Designing a minibinder against an Acinetobacter baumannii polymer-forming cytoskeletal protein

Target sequence: MIQRFLKLFNRKPSEIKINGKSYHGSNVVIQDDGIFIDGGCVQGLSPKIEVVINGDCDSVDTTSGNVRIEGNVGDISTVSGNVTCGDVTGDIETVTGDVRARVIKGDIETLSGDVTTR

Starting binder, 85 residues: SKKEAMHRRLLTAIDEYQRALHDKLVKNYPDRVNYDLVDEFERISKDVEKELAKPGLSEEQLKEIAKKEKRMFQIYDEIKEEALN

Predicted complex (target, then binder):
Amino acid sequence: MIQRFLKLFNRKPSEIKINGKSYHGSNVVIQDDGIFIDGGCVQGLSPKIEVVINGDCDSVDTTSGNVRIEGNVGDISTVSGNVTCGDVTGDIETVTGDVRARVIKGDIETLSGDVTTR
Amino acid sequence: SKKEAMHRRLLTAIDEYQRALHDKLVKNYPDRVNYDLVDEFERISKDVEKELAKPGLSEEQLKEIAKKEKRMFQIYDEIKEEALN
């Protein structure tokens, strides 16, 4: 029991690069008025948002910012931002943004965004 | 249902972008906002909201509305880039 509990808490946060600046965390929210990592605001309004996650992450929620995840991801939610990643272990929800993933294990809800495997 | 979820996502996306445009960009950068693009954004937004208010929308109709929203969001991105650059 204690060994399983410690494994859950030993996940390393991944490097998250936002417009070339490096941060660390597991949950990314990209909105027009800010970018939040694990609930903490790391950037305000920016004319262009490019996000690269070097590793796994638990969730990505983006409005219009594009996100590239080198590893696997839990849940993905996007309005118009495009997301590219490895395996999706959770659910995908998109309005118009496209999602490219390797393997998708959870549910997919899309309106006009393409969700494709590579 | 899937159509109800799609309809809700379309409405919440418009609301999010309307707030971003007016409460953030126009409020904070009034001299840097391209108002011709704001006018185009508002025309599409009004058309989309009118279509979303109709009863009995099919999945295909919702997909066509989503294409208009995608164009609307592209216009927002141009407004933001111009205002913040």

The site on this cytoskeletal protein spans short strands and loops. It includes an acidic pair (Asp32 and Asp33), a stretch from Leu45 to Pro47, small polar residues such as Thr63 and Ser64, and nonpolar Val79, Val95 and Leu111, with Glu93 nearby. The binder faces it with helices 1 and 3. All structures and binding effects described here come from computation, and none has been measured. Each trial mutates the binder and compares it with the current lead, the best design so far, which is initially the starting sequence.

Trial 1 combines Ala13Arg in helix 1 with Glu81Arg in helix 3, and computed binding goes down. The original residues only graze target Val79 and Pro47, respectively. With two long, positive side chains in their place, the binder has no reliable modelled position, and this trial alone cannot separate their effects.

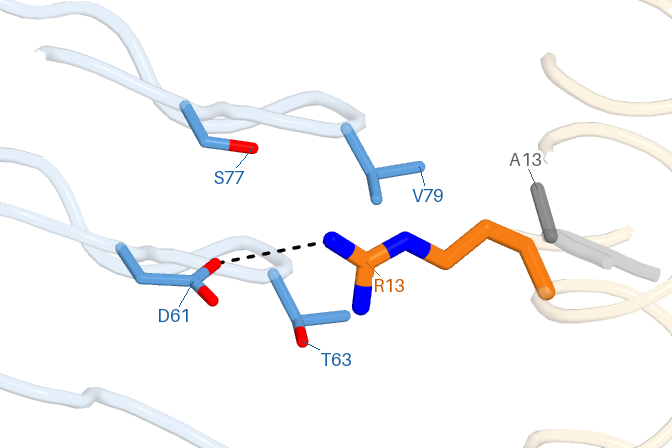
Ala13Arg near target Thr63 and Val79, with the old side chain gray, the new one orange and target residues blue. Here and below, any dashes link polar atoms that lie close in one sampled model; the text follows the consensus of the predictions, so the two can differ.

Trial 2 pairs Leu10Met with Leu25Lys, both in helix 1, and the predicted effect is negative. Leu10 rests against target Leu111, while Leu25 brushes target Leu45. The variant's placement is uncertain. Putting a charge beside a leucine could be costly, but so could the more flexible methionine.

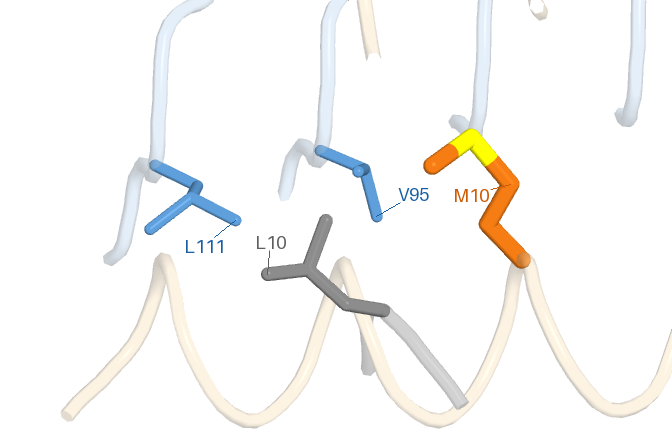
Leu10Met, overlaid on the earlier design's pose, with target Val95 and Leu111.

Trial 3 makes Lys63Asn in helix 3, leaving computed binding about the same. The lysine skims target Leu111, and the asparagine skims both that residue and target Ser112. Such light contact seems to demand little of the side chain.

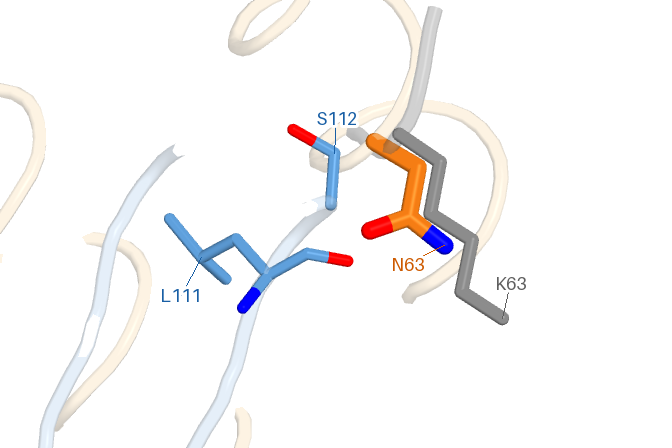
Lys63Asn beside target Leu111 and Ser112.

In trial 4, Ala5Val in helix 1 has a roughly neutral predicted effect. Alanine just reaches target Glu109, and valine adds a faint touch on target Glu93. A slightly larger nonpolar group presumably has little to offer two carboxylates.

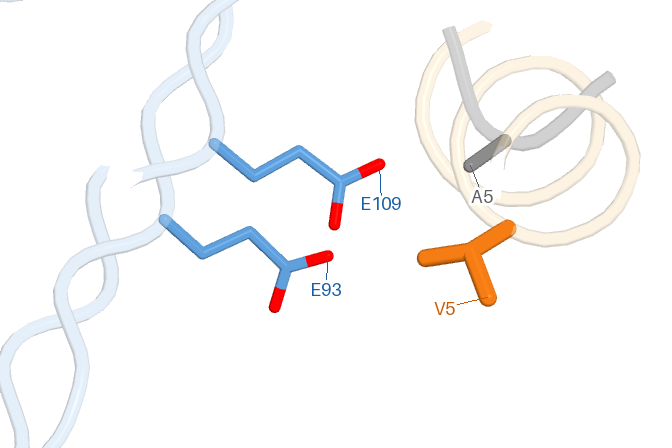
Ala5Val with target Glu93 and Glu109.

Trial 5 introduces Lys24Arg in helix 1, and predicted binding holds steady. Lysine lies against target Asp33, whereas arginine keeps that contact and forms salt bridges with both target Asp32 and Asp33. Binder Asn85 also settles against target Pro47. The charges are well matched, yet the added contacts bring no clear gain, so the starting design remains the lead.

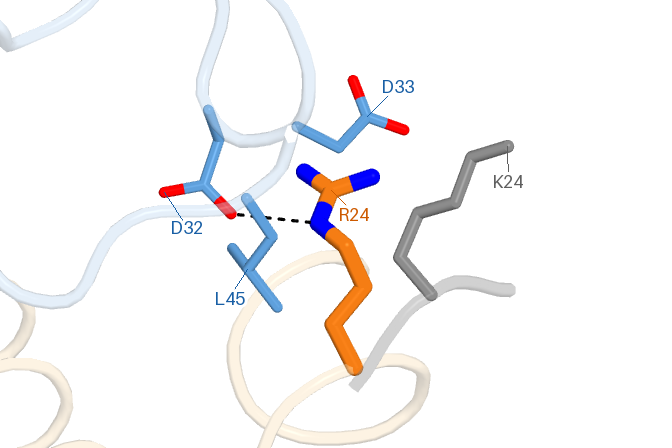
Lys24Arg with target Asp32, Asp33 and Leu45.

Trial 6 tests Ala13Arg alone, which is predicted to diminish binding. Alanine's light touch on target Val79 again gives way to a complex that cannot be modelled with confidence. This mutation is therefore enough to cause a setback like that of trial 1, perhaps because there is little room here.

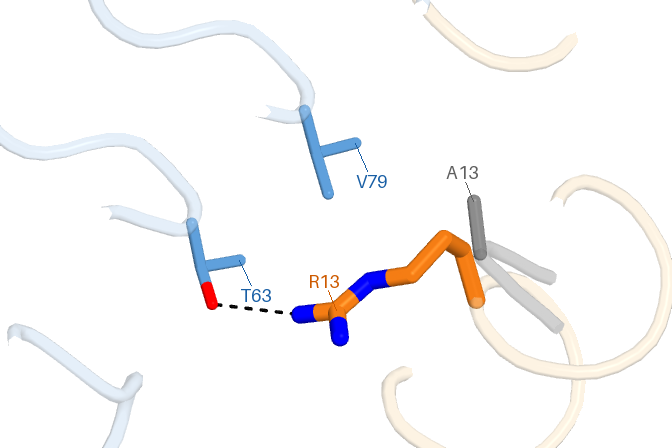
Ala13Arg near target Thr63 and Val79.

With Leu25Phe in trial 7, the design is expected to be a weaker binder. Leucine sits at the fringe of target Leu45, and the phenylalanine version finds no dependable binding position. Both side chains are hydrophobic, so the ring's shape may be the difficulty, though no contacts confirm this.

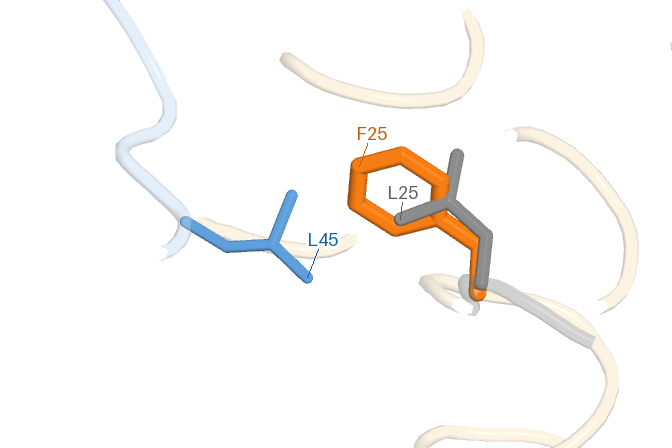
Leu25Phe, overlaid on the earlier design's pose, beside target Leu45.

Trial 8 changes the binder's last residue with Asn85Gln, and computed binding hardly moves. Asparagine grazes target Pro47, while the longer glutamine makes no consistent contact. That small touch appears dispensable.

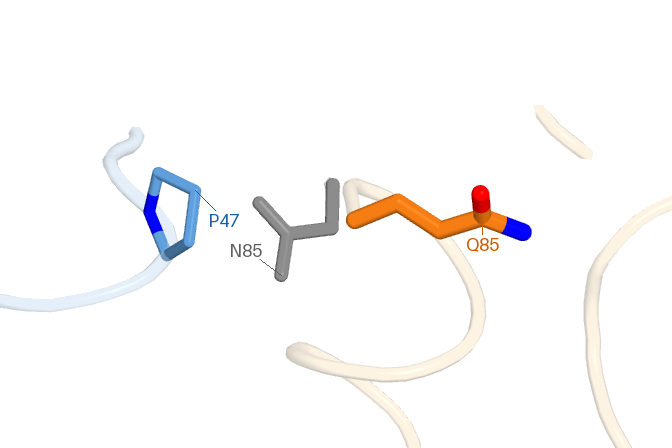
Asn85Gln near target Pro47.

Trial 9 makes Phe73His in helix 3, which is predicted to boost binding. Phenylalanine lies against target Val79 and Ser80, whereas histidine moves to target Ser64 and hydrogen bonds with it. A polar ring plausibly suits this hydroxyl-rich patch better. Elsewhere, binder Met6 gains packing on target Thr94, Val95 and Glu109, while binder Leu10 and Lys70 lose their contacts with target Leu111 and Thr96, respectively. This variant becomes the current lead.

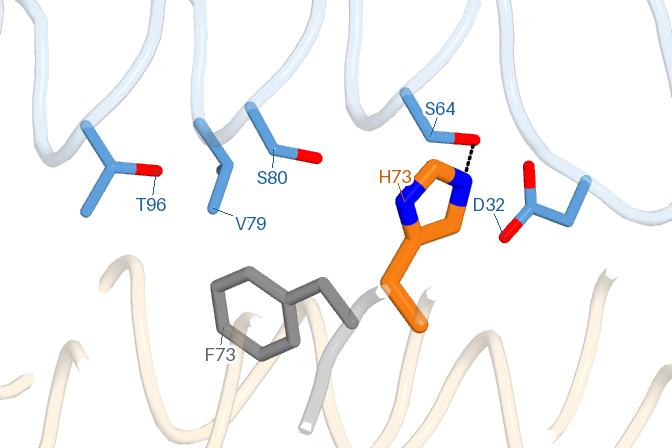
Phe73His among target Asp32, Ser64, Val79 and Ser80.

In trial 10, Leu84Tyr near the end of helix 3 sends computed binding down. Leucine nestles against target Leu45 and Pro47, a natural nonpolar match. With tyrosine, the binder's placement becomes doubtful, possibly because the broad, rigid ring fits that surface poorly.

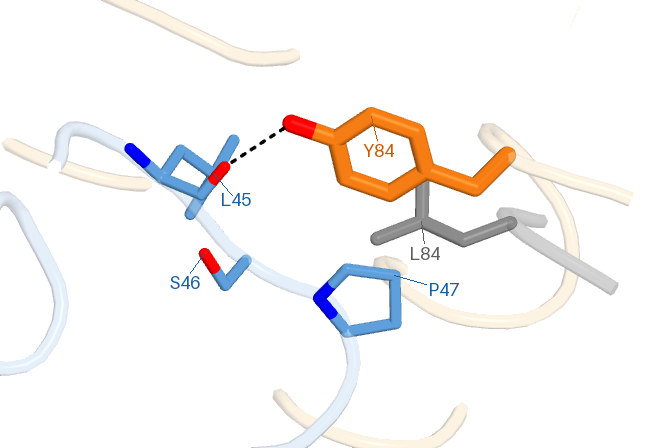
Leu84Tyr with target Leu45, Ser46 and Pro47.

Trial 11 brings Arg19Tyr to helix 1, and the predicted effect is negative. Arginine forms a salt bridge with target Asp33, while tyrosine merely leans on it. Removing a positive charge beside the acidic loop is a likely cost.

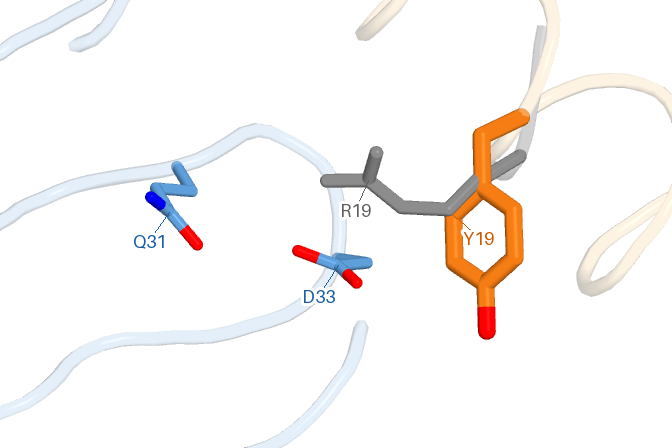
Arg19Tyr beside target Gln31 and Asp33.

Trial 12 makes Glu16Tyr in helix 1, and computed binding goes down sharply. Glutamate packs against target Gln31 and Thr63 and hydrogen bonds to the latter. The tyrosine variant cannot be placed reliably, so its contacts are unknown, but an aromatic ring may be too bulky here.

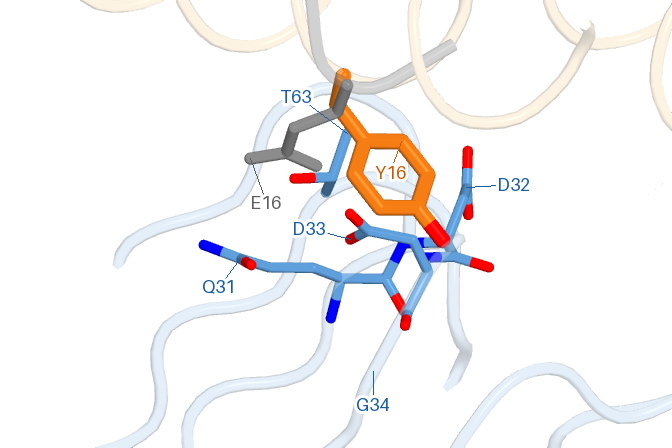
Glu16Tyr, overlaid on the earlier design's pose, with target Gln31, Asp32, Asp33 and Thr63.

With Tyr17Met in helix 1, trial 13 is expected to give a much stronger binder. Tyrosine presses on target Asp32 and Thr63, whereas methionine only brushes Asp32. Binder Glu16 now packs on target Asp32 and hydrogen bonds to its backbone, although it also comes near the like charge of target Asp33. Binder Arg19 loses its salt bridge, so that pairing is evidently not essential. The contacts do not fully explain so large a gain, but removing the ring may let the helix settle better against the loop. The current lead now carries Phe73His and Tyr17Met.

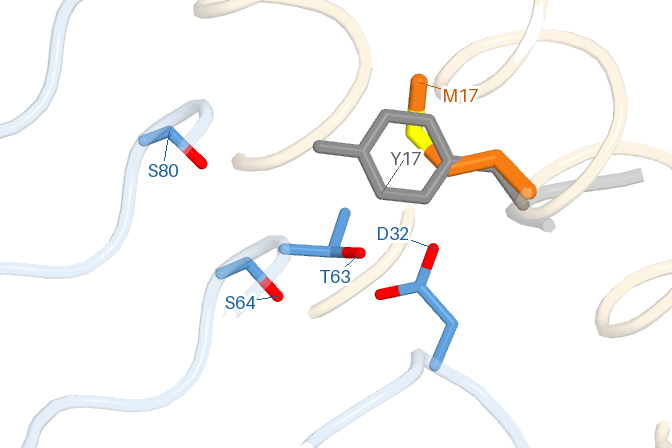
Tyr17Met with target Asp32, Thr63, Ser64 and Ser80.

Trial 14 tries Ala13Met, and the predicted effect is strongly negative. Both side chains pack on target Val79, but with methionine, binder Met6 and Leu10 lose target Val95, and binder Glu16 loses target Gln31. Together with the arginine result, this suggests that a long side chain here, charged or not, props helix 1 away from the surface.

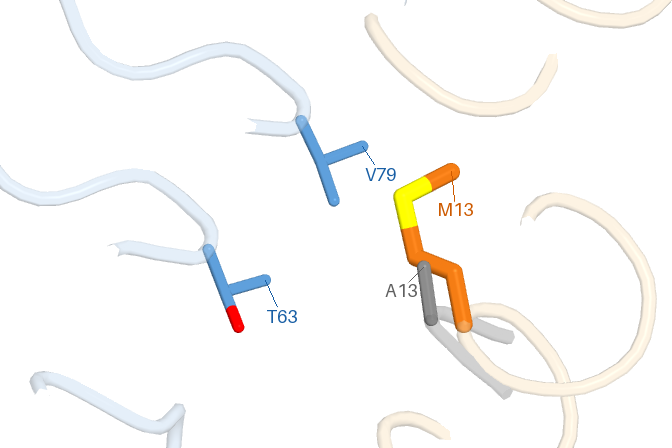
Ala13Met near target Thr63 and Val79.

Trial 15 combines Arg9Lys and Glu16Asn in helix 1, and computed binding goes up. Lysine keeps arginine's hydrogen bond to target Ser77 and salt bridge with target Glu93, and adds packing on target Glu93 and Val95. Asparagine gives up glutamate's hydrogen bonds and only grazes target Asp32, but it also removes a negative charge from beside both target aspartates. The backbone of binder Met17 gains a hydrogen bond to target Asp32. Relief of repulsion is a plausible explanation, though this trial cannot divide the credit. Both mutations join the current lead.

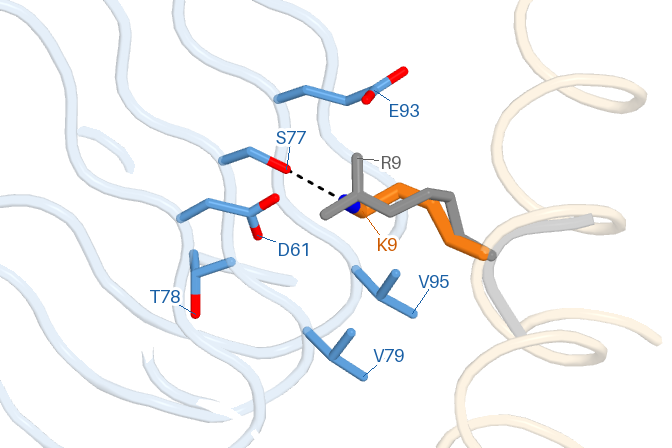
Arg9Lys with target Ser77, Thr78, Glu93 and Val95.

In trial 16, Ala5His leaves predicted binding essentially unchanged. Alanine lightly touches target Glu93 and Glu109, while histidine packs on Glu93 and hydrogen bonds to it. A bond at this peripheral position may do little more than replace bonds to water.

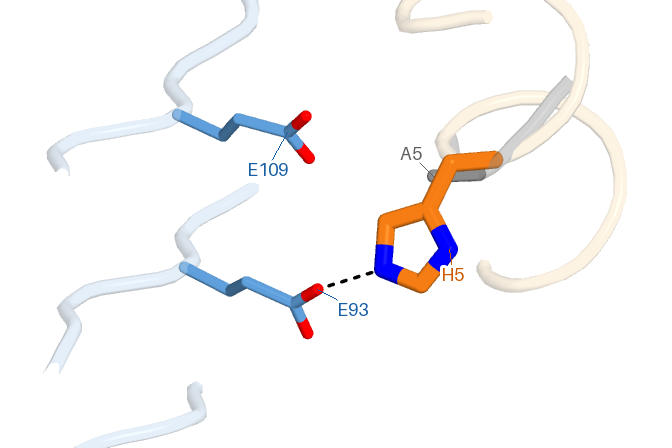
Ala5His beside target Glu93 and Glu109.

Trial 17 pairs Lys9Arg with Arg32Lys in a binder loop, and the predicted effect is about neutral. Arg9 retains lysine's contacts and adds a hydrogen bond to the backbone of target Thr78, while binder Met6 loses target Thr94. Binder position 32 makes no lasting target contact in either form. Either positive residue thus seems to serve at position 9, which points tentatively to Glu16Asn as the source of the gain in trial 15.

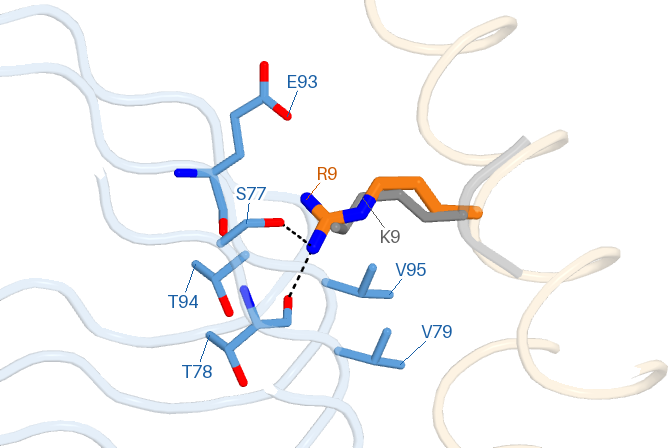
Lys9Arg with target Ser77, Thr78, Glu93 and Val95.

Trial 18 makes Lys24Leu and Leu25Thr together, and they are predicted to diminish binding greatly. Position 24 trades a salt bridge with target Asp33 for a faint touch on target Leu45. Position 25, which packs on that leucine in the current lead, loses steady contact. The backbone bond from binder Met17 to target Asp32 also disappears. Losing a charge pair and a hydrophobic contact together probably loosens this end of helix 1, but their shares are unknown.

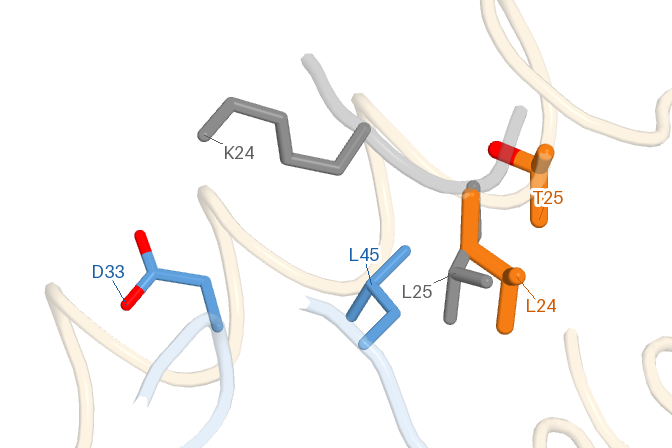
Lys24Leu and Leu25Thr with target Asp33 and Leu45.

With Leu84Phe in trial 19, computed binding goes down. Both residues pack on target Leu45, Ser46 and Pro47, so the differences lie elsewhere. Binder Ala20 gains contact with target Asp33, but the Met17 backbone bond, the Lys24 salt bridge and the Asn85 contact with target Pro47 are all lost. Since tyrosine also fares poorly here, an aromatic ring seems to disturb how the binder sits.

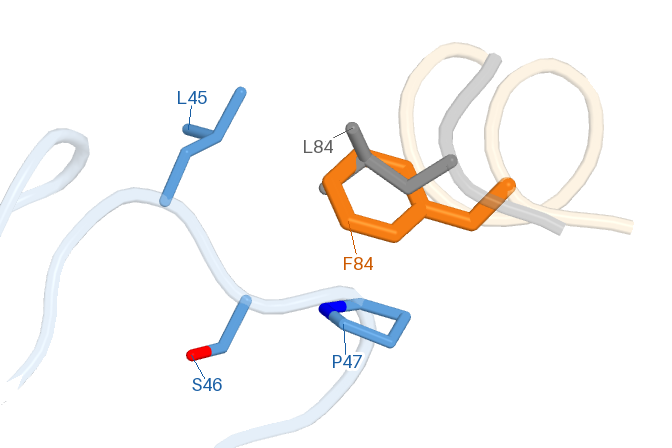
Leu84Phe with target Leu45, Ser46 and Pro47.

The best design overall comes from trial 15 and carries Arg9Lys, Glu16Asn, Tyr17Met and Phe73His. It is expected to be a much stronger binder than the start, and its interface is modelled with confidence.

Final binder: SKKEAMHRKLLTAIDNMQRALHDKLVKNYPDRVNYDLVDEFERISKDVEKELAKPGLSEEQLKEIAKKEKRMHQIYDEIKEEALN

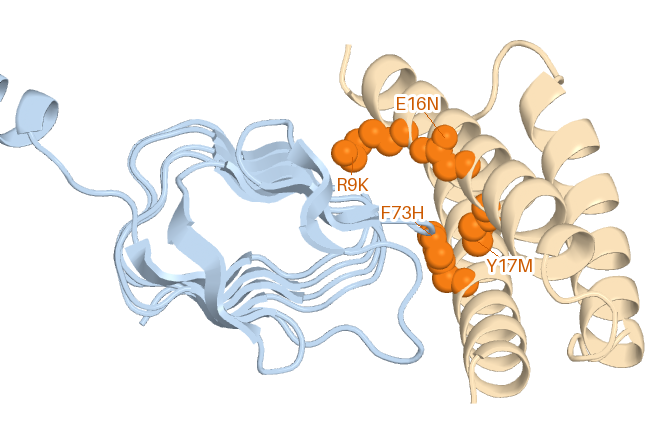
The final complex, with the target pale blue, the binder pale orange and side chains that differ from the start as orange spheres.

Against this target, the predictions favor nonpolar contacts at both ends of the site. Binder Met6 and Leu10 cover target Val95, with Met6, Leu62 and Lys63 meeting target Leu111. At the other end, binder Leu25 and Leu84 rest on target Leu45, and Leu84 extends to Pro47. Between them, position 13 does best as a small alanine against target Val79.

For the polar parts, the predictions favor lysine or arginine at binder position 9, facing target Glu93, and at position 24, facing target Asp33. Around target Asp32, they favor methionine over tyrosine at 17 and, less certainly, a small neutral residue at 16. Histidine is preferred to phenylalanine at 73; in the final model it packs on target Thr63 and Ser64 and hydrogen bonds to target Asp32, whose backbone also bonds to binder Tyr76. The changes to avoid are long side chains at 13 and aromatic rings at 16, 19, 25 and 84, while those tried at 5, 63 and 85 make little predicted difference.